# Side-chain swaps in a minibinder against a grass leucine-rich repeat protein

The target is a leucine-rich repeat-containing N-terminal plant-type domain-containing protein from the grasses (Poaceae), of which the sequence here may be only one domain.

Target sequence: MGSAAAARTPWALQLGVALAFLLATTCHGLNHEGWLLLTLRKQIVDTFHHLDDWNPEDPSPCGWKGVNCSSGSTPAVVSLNLSNMNLSGTVDPSIGGLAELTNLDLSFNGFSGTIPAEIGNCSKLTGLNLNNNQFQGTIPAELGKLAMMITFNLCNNKLFGAIPDEIGNMASLEDLVGGD

The site lies near the end of this chain, where loops and a short helix lead into an exposed strand. The binder has 76 residues.

Starting design: MKIFELKGLKRLKSDFEESFDINGVTVIAYQGKLAGEPRYIVNVENKNGKSSLKIFKDKEEAEKYVEKLKKEAEAA

Predicted starting complex, target first:
């Protein structure tokens, strides 16, 4: 692992020790957030083909259905709205890698499994709508890290247990909706 | 399943305190804390188990919301 090898792995053309995997990844051109979203899609069952435009050949996900990006020189995913698209499957932890996400709306689908604790890594989140799905388990305490959360809707799922005390740390919270 | 019992919200002594149960709608209004800051909290529970918790920084806005809920419950 010499210094010449490190100098020849530029950020745009990364060459790792797993040559076939890294070369395939870097040749697509899709940015990091696009790959996070494709990882998310792998766990989604999309029988009505709402997400077919999520194409790895695109340079960014900003034109994809349900995806909105910030303006400026380095657009980032700030909104993911997949509401009412007849989706099922589970929500992959890769959602936590969308560092600039402010709105996540997965409402009115058939999503199952647990709410990923990694949503707590989306520190700019102001709206979280998971209502009317099949989510089960408890509310992750990690969501209490979301200090900018204003609206938090979990009604009509299969969740159980008490709201974690950490939710009391959501200083901006104005609206919390639950129950069946 | 009850979702809206926030054990971390300490109830403060205040004149913002009201509860009523009208036509299957239960409303509990009180002052508490969220992240160490005083807040005016209005908890609404319908007879079907759906719950909401509205949190206000402004007492007058919370009072207006409670009045609205009371009128709506009485009209049902």
């Amino acid at each position: 692992m010499g210094s010449a090898a490190a100098a020849r792995t530029p950020w745009a053309l990364q060459l790792g020790v797993a040559l076939a995997f890294l070369l395939a990844t870097t040749c697509h051109g899709l940015n990091h957030e696009g790959w996070l979203l494709l990882t998310l899609r792998k766990q989604i069952v999309d029988t009505f083909h709402h997400l077919d435009d999520w194409n790895p050949e695109d340079p960014s996900p900003c034109g994809w259905k349900g995806v909105n990006c910030s303006s400026g020189s380095t657009p980032a995913v700030v909104s993911l709205n997949l509401s009412n698209m007849n989706l099922s499957g589970t929500v992959d932890p890769s959602i936590g890698g969308l560092a600039e996400l402010t709105n996540l709306d997965l409402s009115f689908n058939g999503f199952s499994g647990t709410i990923p604790a990694e949503i707590g890594n989306c520190s700019k989140l102001t709206g979280l709508n998971l209502n009317n799905n099949q989510f089960q388990g408890t509310i992750p305490a990690e969501l209490g890290k979301l200090a900018m959360m204003i609206t938090f809707n979990l009604c009509n799922n299969k969740l159980f247990g008490a709201i974690p005390d950490e939710i009391g740390n959501m200083a901006s919270l104005e609206d919390l909706v639950g129950g069946d | 399943m009850k979702i809206f019992e926030l054990k971390g919200l300490k109830r403060l002594k205040s004149d913002f305190e009201e509860s009523f149960d009208i036509n299957g709608v239960t409303v509990i209004a009180y002052q508490g804390k969220l992240a160490g800051e005083p807040r005016y909290i209005v908890n609404v529970e319908n007879k079907n188990g759906k719950s909401s918790l509205k949190i206000f920084k402004d007492k007058e806005e919370a009072e207006k919301y409670v009045e609205k809920l009371k009128k709506e419950a009485e009209a049902a």

All structures and outcomes are computed rather than measured, with each effect drawn from a comparison of predicted complexes.

Initially, the binder's N-terminal loop lies over target L159, I163 and I167, while binder L34, A35 and R39 meet target residues between G168 and L173. The binder's fourth strand pairs with the target backbone through residues 51, 53 and 55. Each candidate is made from, and compared with, the best design so far, called the parent.

## Position 34 and the N-terminal loop

According to the prediction, L34→K makes the binder far worse at holding the target. In the parent, this second-strand leucine rests against target G168, M170, A171 and L173; with lysine, no reliable pose emerges. A charge is probably hard to accommodate on so nonpolar a patch.

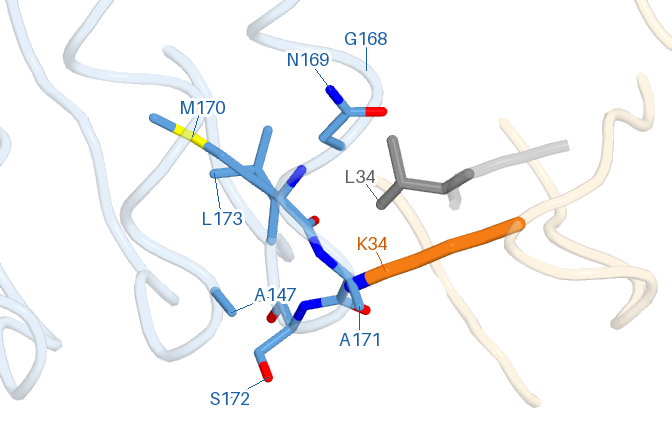
L34→K laid onto the parent's pose near target G168, M170, A171 and L173, with the old side chain gray, the new one orange and target residues blue. Each close-up shows one of several predicted models, with close polar atoms joined by dashes; some don't hold up in repeat predictions, and the text doesn't count them.

Compared with the parent, the candidate carrying E5→M shows a large loss of predicted affinity. Binder E5 is a loop residue without lasting target contact, yet its replacement leaves the binder's placement uncertain. The contacts offer no explanation.

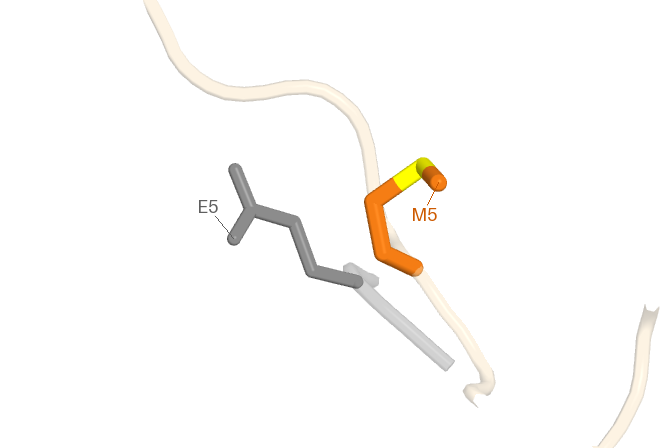
E5→M, with no target residue close enough to draw.

For L34→R, predicted affinity worsens sharply. The leucine's packing around target M170 and L173 gives way to an uncertain pose. Arginine, like lysine, is long and positively charged, which strengthens the inference that this patch disfavors charge.

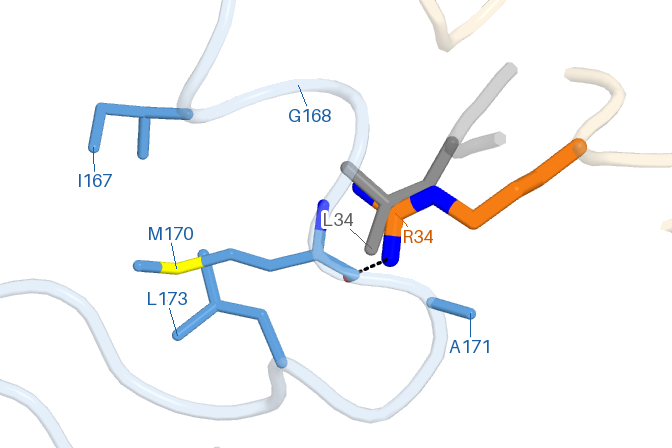
L34→R beside target I167, G168, M170, A171 and L173.

Under M1→W/I3→W/A35→N, modelled affinity moves downward. Binder W1 reaches beyond target L159 to I139, L154 and I163, but W3 keeps only I163 and loses G178. Binder N35 merely grazes the target, giving up alanine's backbone hydrogen bond to G168. Binder L34 also loses target M170, while S52 gains V177. The losses around position 35 may outweigh the added aromatic surface, although the swaps cannot be separated.

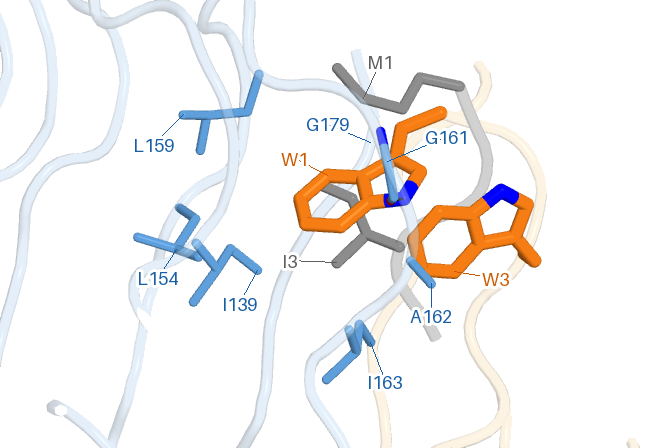
M1→W and I3→W among target I139, L154, L159 and I163.

The prediction has E5→L making the binder worse at holding the target, again without a dependable pose. Since both nonpolar replacements cost something at a position with no stable contact, glutamate may help the loop's conformation or the binder's charge balance. The starting design remains the parent.

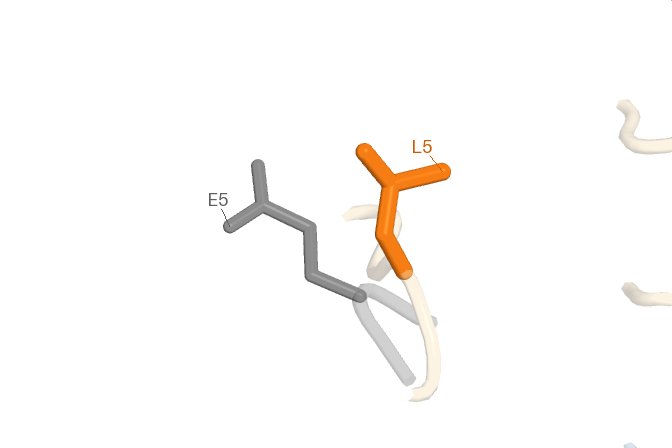
E5→L, with no target residue within drawing range.

## The paired strand and its neighboring loop

Relative to the parent, the binder carrying S51→E shows a gain in predicted affinity. Serine and glutamate make the same backbone hydrogen bond to target G178, so the contacts leave the gain unexplained. The swap is carried forward.

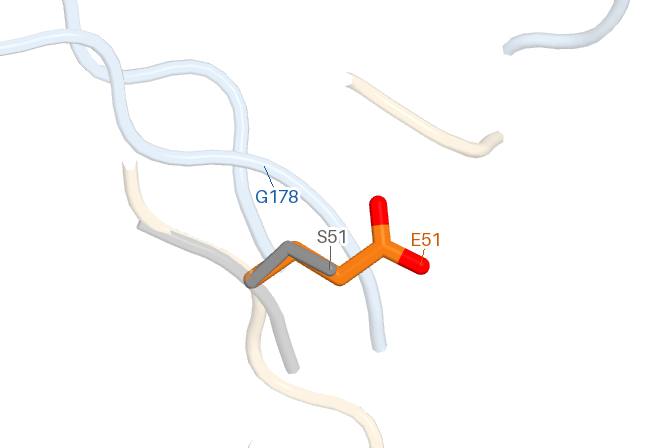
S51→E opposite target G178.

With I3→L/K50→Q/S52→T, computed affinity improves. Binder position 3 loses steady contact with target I163, and Q50 lies against target V177 as lysine did. Where S52 only brushed the target strand, T52 packs against V177. Threonine's extra methyl group and preference for strands could suit this position, but no swap is tested alone. All three enter the parent.

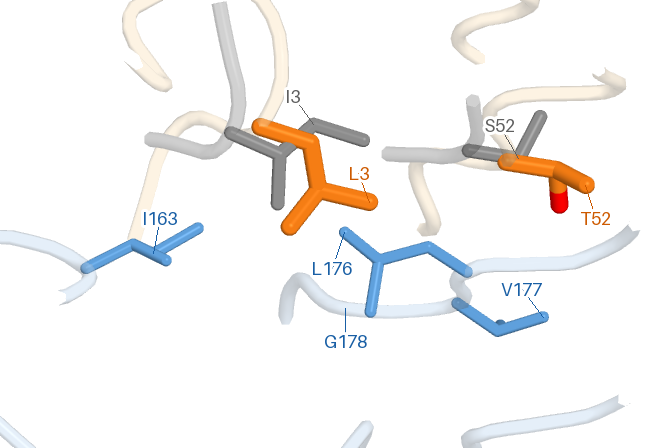
I3→L and S52→T near target I163, L176, V177 and G178.

Under L3→H/K7→R/I55→M, predicted affinity falls steeply, and no trustworthy pose remains. In the parent, binder L3 and K7 have little contact, whereas I55 lies against target L173 and E174 and bonds to the E174 backbone. Replacing a branched, strand-favoring residue with flexible methionine may loosen the pairing, though either loop swap could be responsible.

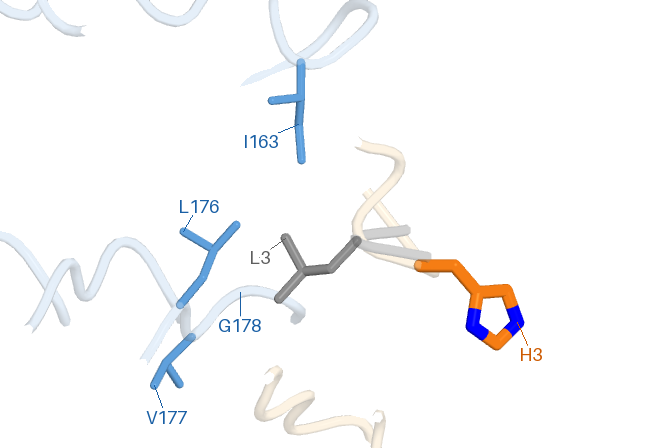
L3→H laid onto the parent's pose, beside target I163, L176, V177 and G178.

## The surface between target helix and strand

According to the prediction, L6→F makes the binder better at holding the target. In the parent, L6 touches only target I163, while phenylalanine also reaches I167 in the helix and L176 in the strand. The larger ring appears to bridge this hydrophobic cluster, and in the same model binder L3 settles against target I163, L176 and V177. This candidate becomes the parent.

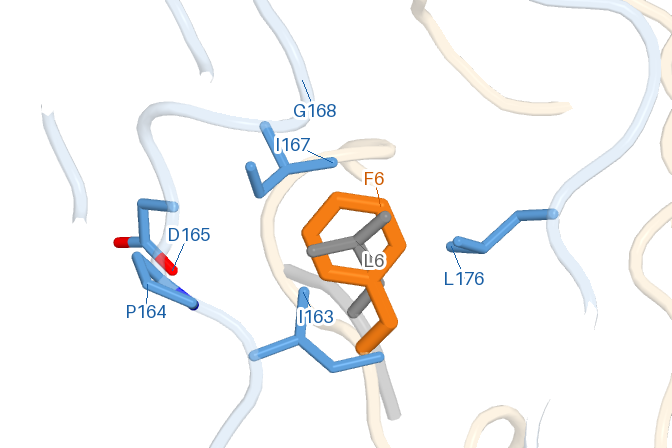
L6→F among target I163, I167 and L176.

Against this parent, the binder carrying F6→Y/G8→L/N48→D shows a loss of predicted affinity. Tyrosine holds none of the ring's contacts steadily, and binder M1 loses target I163. Binder L8 gains packing on target I167 and G168, while position 48 still only skims target D180. The hydroxyl may suit the nonpolar cluster poorly, or L8 may crowd the ring out.

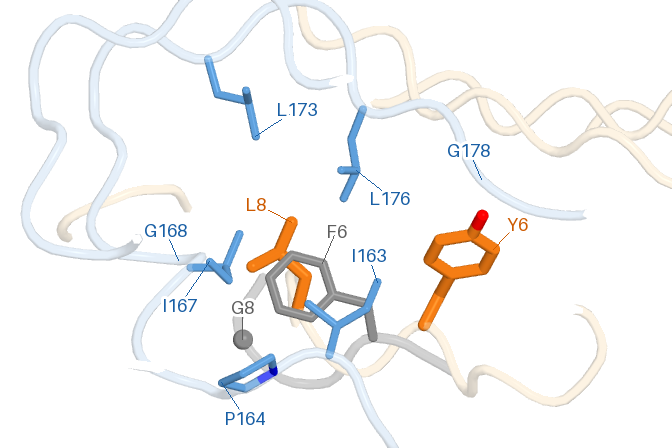
F6→Y and G8→L near target I163, I167, G168 and L176.

For F6→L/T52→I/L53→F, modelled affinity worsens greatly. Position 6 retreats to target I163 alone, binder M1 loses I163, and binder L3 loses target L176. The strand holds: I52 packs against target V177, F53 keeps leucine's contacts with L176, and binder G49 gains a backbone hydrogen bond to target D180. Removing the ring reverses an earlier gain and likely contributes, but the strand swaps may add to the loss.

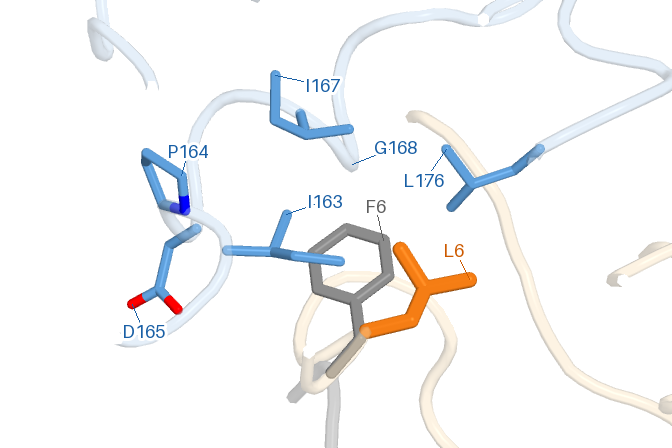
F6→L beside target I163, I167 and L176.

## The edges of the interface

Under I55→L, predicted affinity moves downward. Leucine preserves both the packing on target L173 and E174 and the backbone hydrogen bond, so the contacts do not reveal the cause. Isoleucine, branched next to the backbone, may steady the strand better.

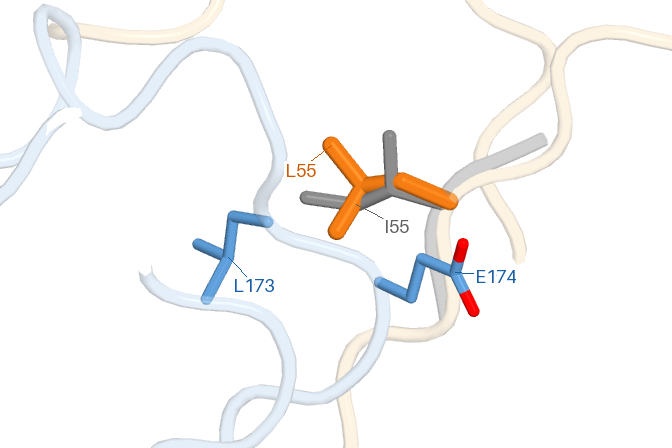
I55→L against target L173 and E174.

In the prediction, M1→I/G8→H/L53→Y makes the binder worse at holding the target. Binder M1 spans target I139, L159, F160 and I163, of which the shorter isoleucine retains only I139. Binder H8 adds a hydrogen bond to the target D165 backbone and packs on D165 and G168, Y53 keeps the contacts with target L176, and T52 gains V177. These additions may not repay the lost hydrophobic packing, though no single swap can be blamed.

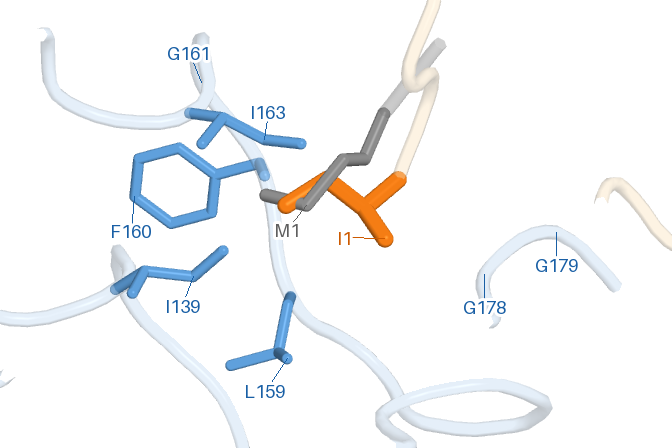
M1→I near target I139, L159, F160 and I163.

Compared with the parent, the binder carrying L3→K/L34→Y/I55→V shows a large loss of predicted affinity and has no dependable pose. The swaps bring a charge to the contact with target I163, L176 and V177, a bulky polar ring to the M170 patch, and a shorter side chain to L173. Any of these could unsettle the complex.

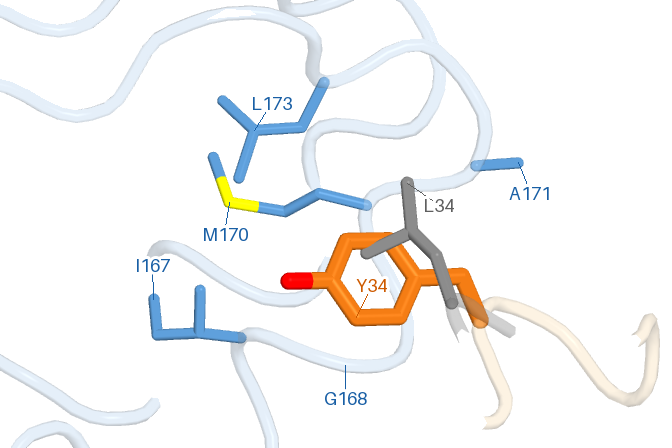
L34→Y beside target G168, M170, A171 and L173.

With L34→K, now made in the current parent, computed affinity worsens sharply. This time a pose is available: lysine hydrogen-bonds to the target M170 backbone and touches A171, but gives up packing on G168, M170 and L173. Binder A35 loses its backbone bond to target G168, and F6 exchanges target L176 for D165. Leucine thus seems to seat the neighboring contacts too, which a new polar bond does not make up for.

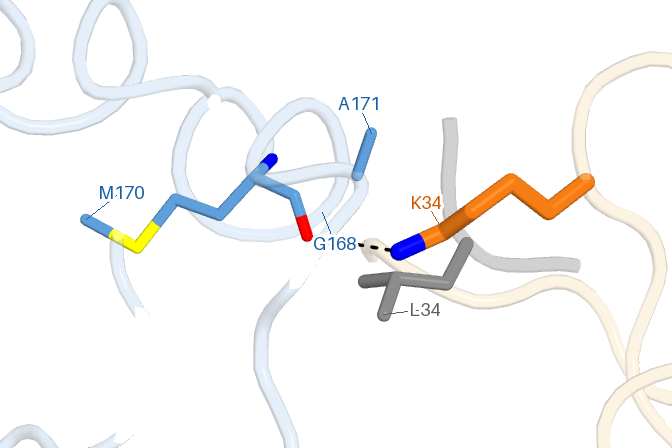
L34→K near target G168, M170 and A171, with the old binder laid onto the new pose.

Under D58→E, predicted affinity is essentially unchanged. Neither acidic side chain in this binder loop makes lasting target contact, so little effect is unsurprising. The parent is retained.

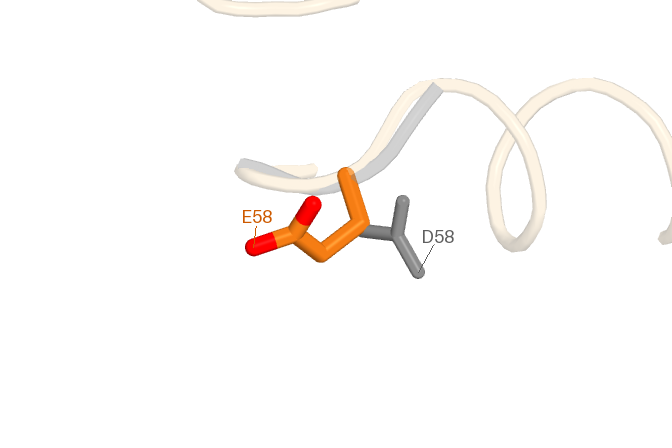
D58→E, with no target residue near enough to show.

## The assembled interface

The best design carries I3→L/L6→F/K50→Q/S51→E/S52→T. It is predicted to bind far better than the starting design, with a confidently modelled interface.

Final design: MKLFEFKGLKRLKSDFEESFDINGVTVIAYQGKLAGEPRYIVNVENKNGQETLKIFKDKEEAEKYVEKLKKEAEAA

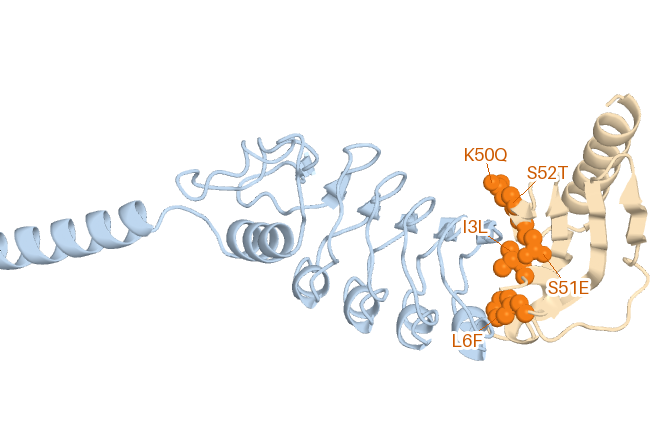
The whole final complex, with the target pale blue, the binder pale orange and side chains that differ from the start as orange spheres.

The predictions favor nonpolar packing on either side of a paired strand. At binder position 6, phenylalanine bridges target I163, I167 and L176, accompanied by long, flexible M1 and aliphatic L3. At position 34, leucine covers the target patch from G168 to L173, while A35 and R39 hydrogen-bond to the target backbone.

Along the strand, binder E51, L53 and I55 pair with target G178, L176 and E174, and K54 forms a salt bridge with target D175. Glutamate is favored over serine at 51 and isoleucine over leucine at 55. Q50 and T52 are supported only as part of a group.

The clearest swaps to avoid are those that put a positive charge at 34 or replace E5 with a nonpolar residue. Tyrosine at 6, larger residues at 8 and aromatics at 53 are also suspect, although each appears only alongside other swaps.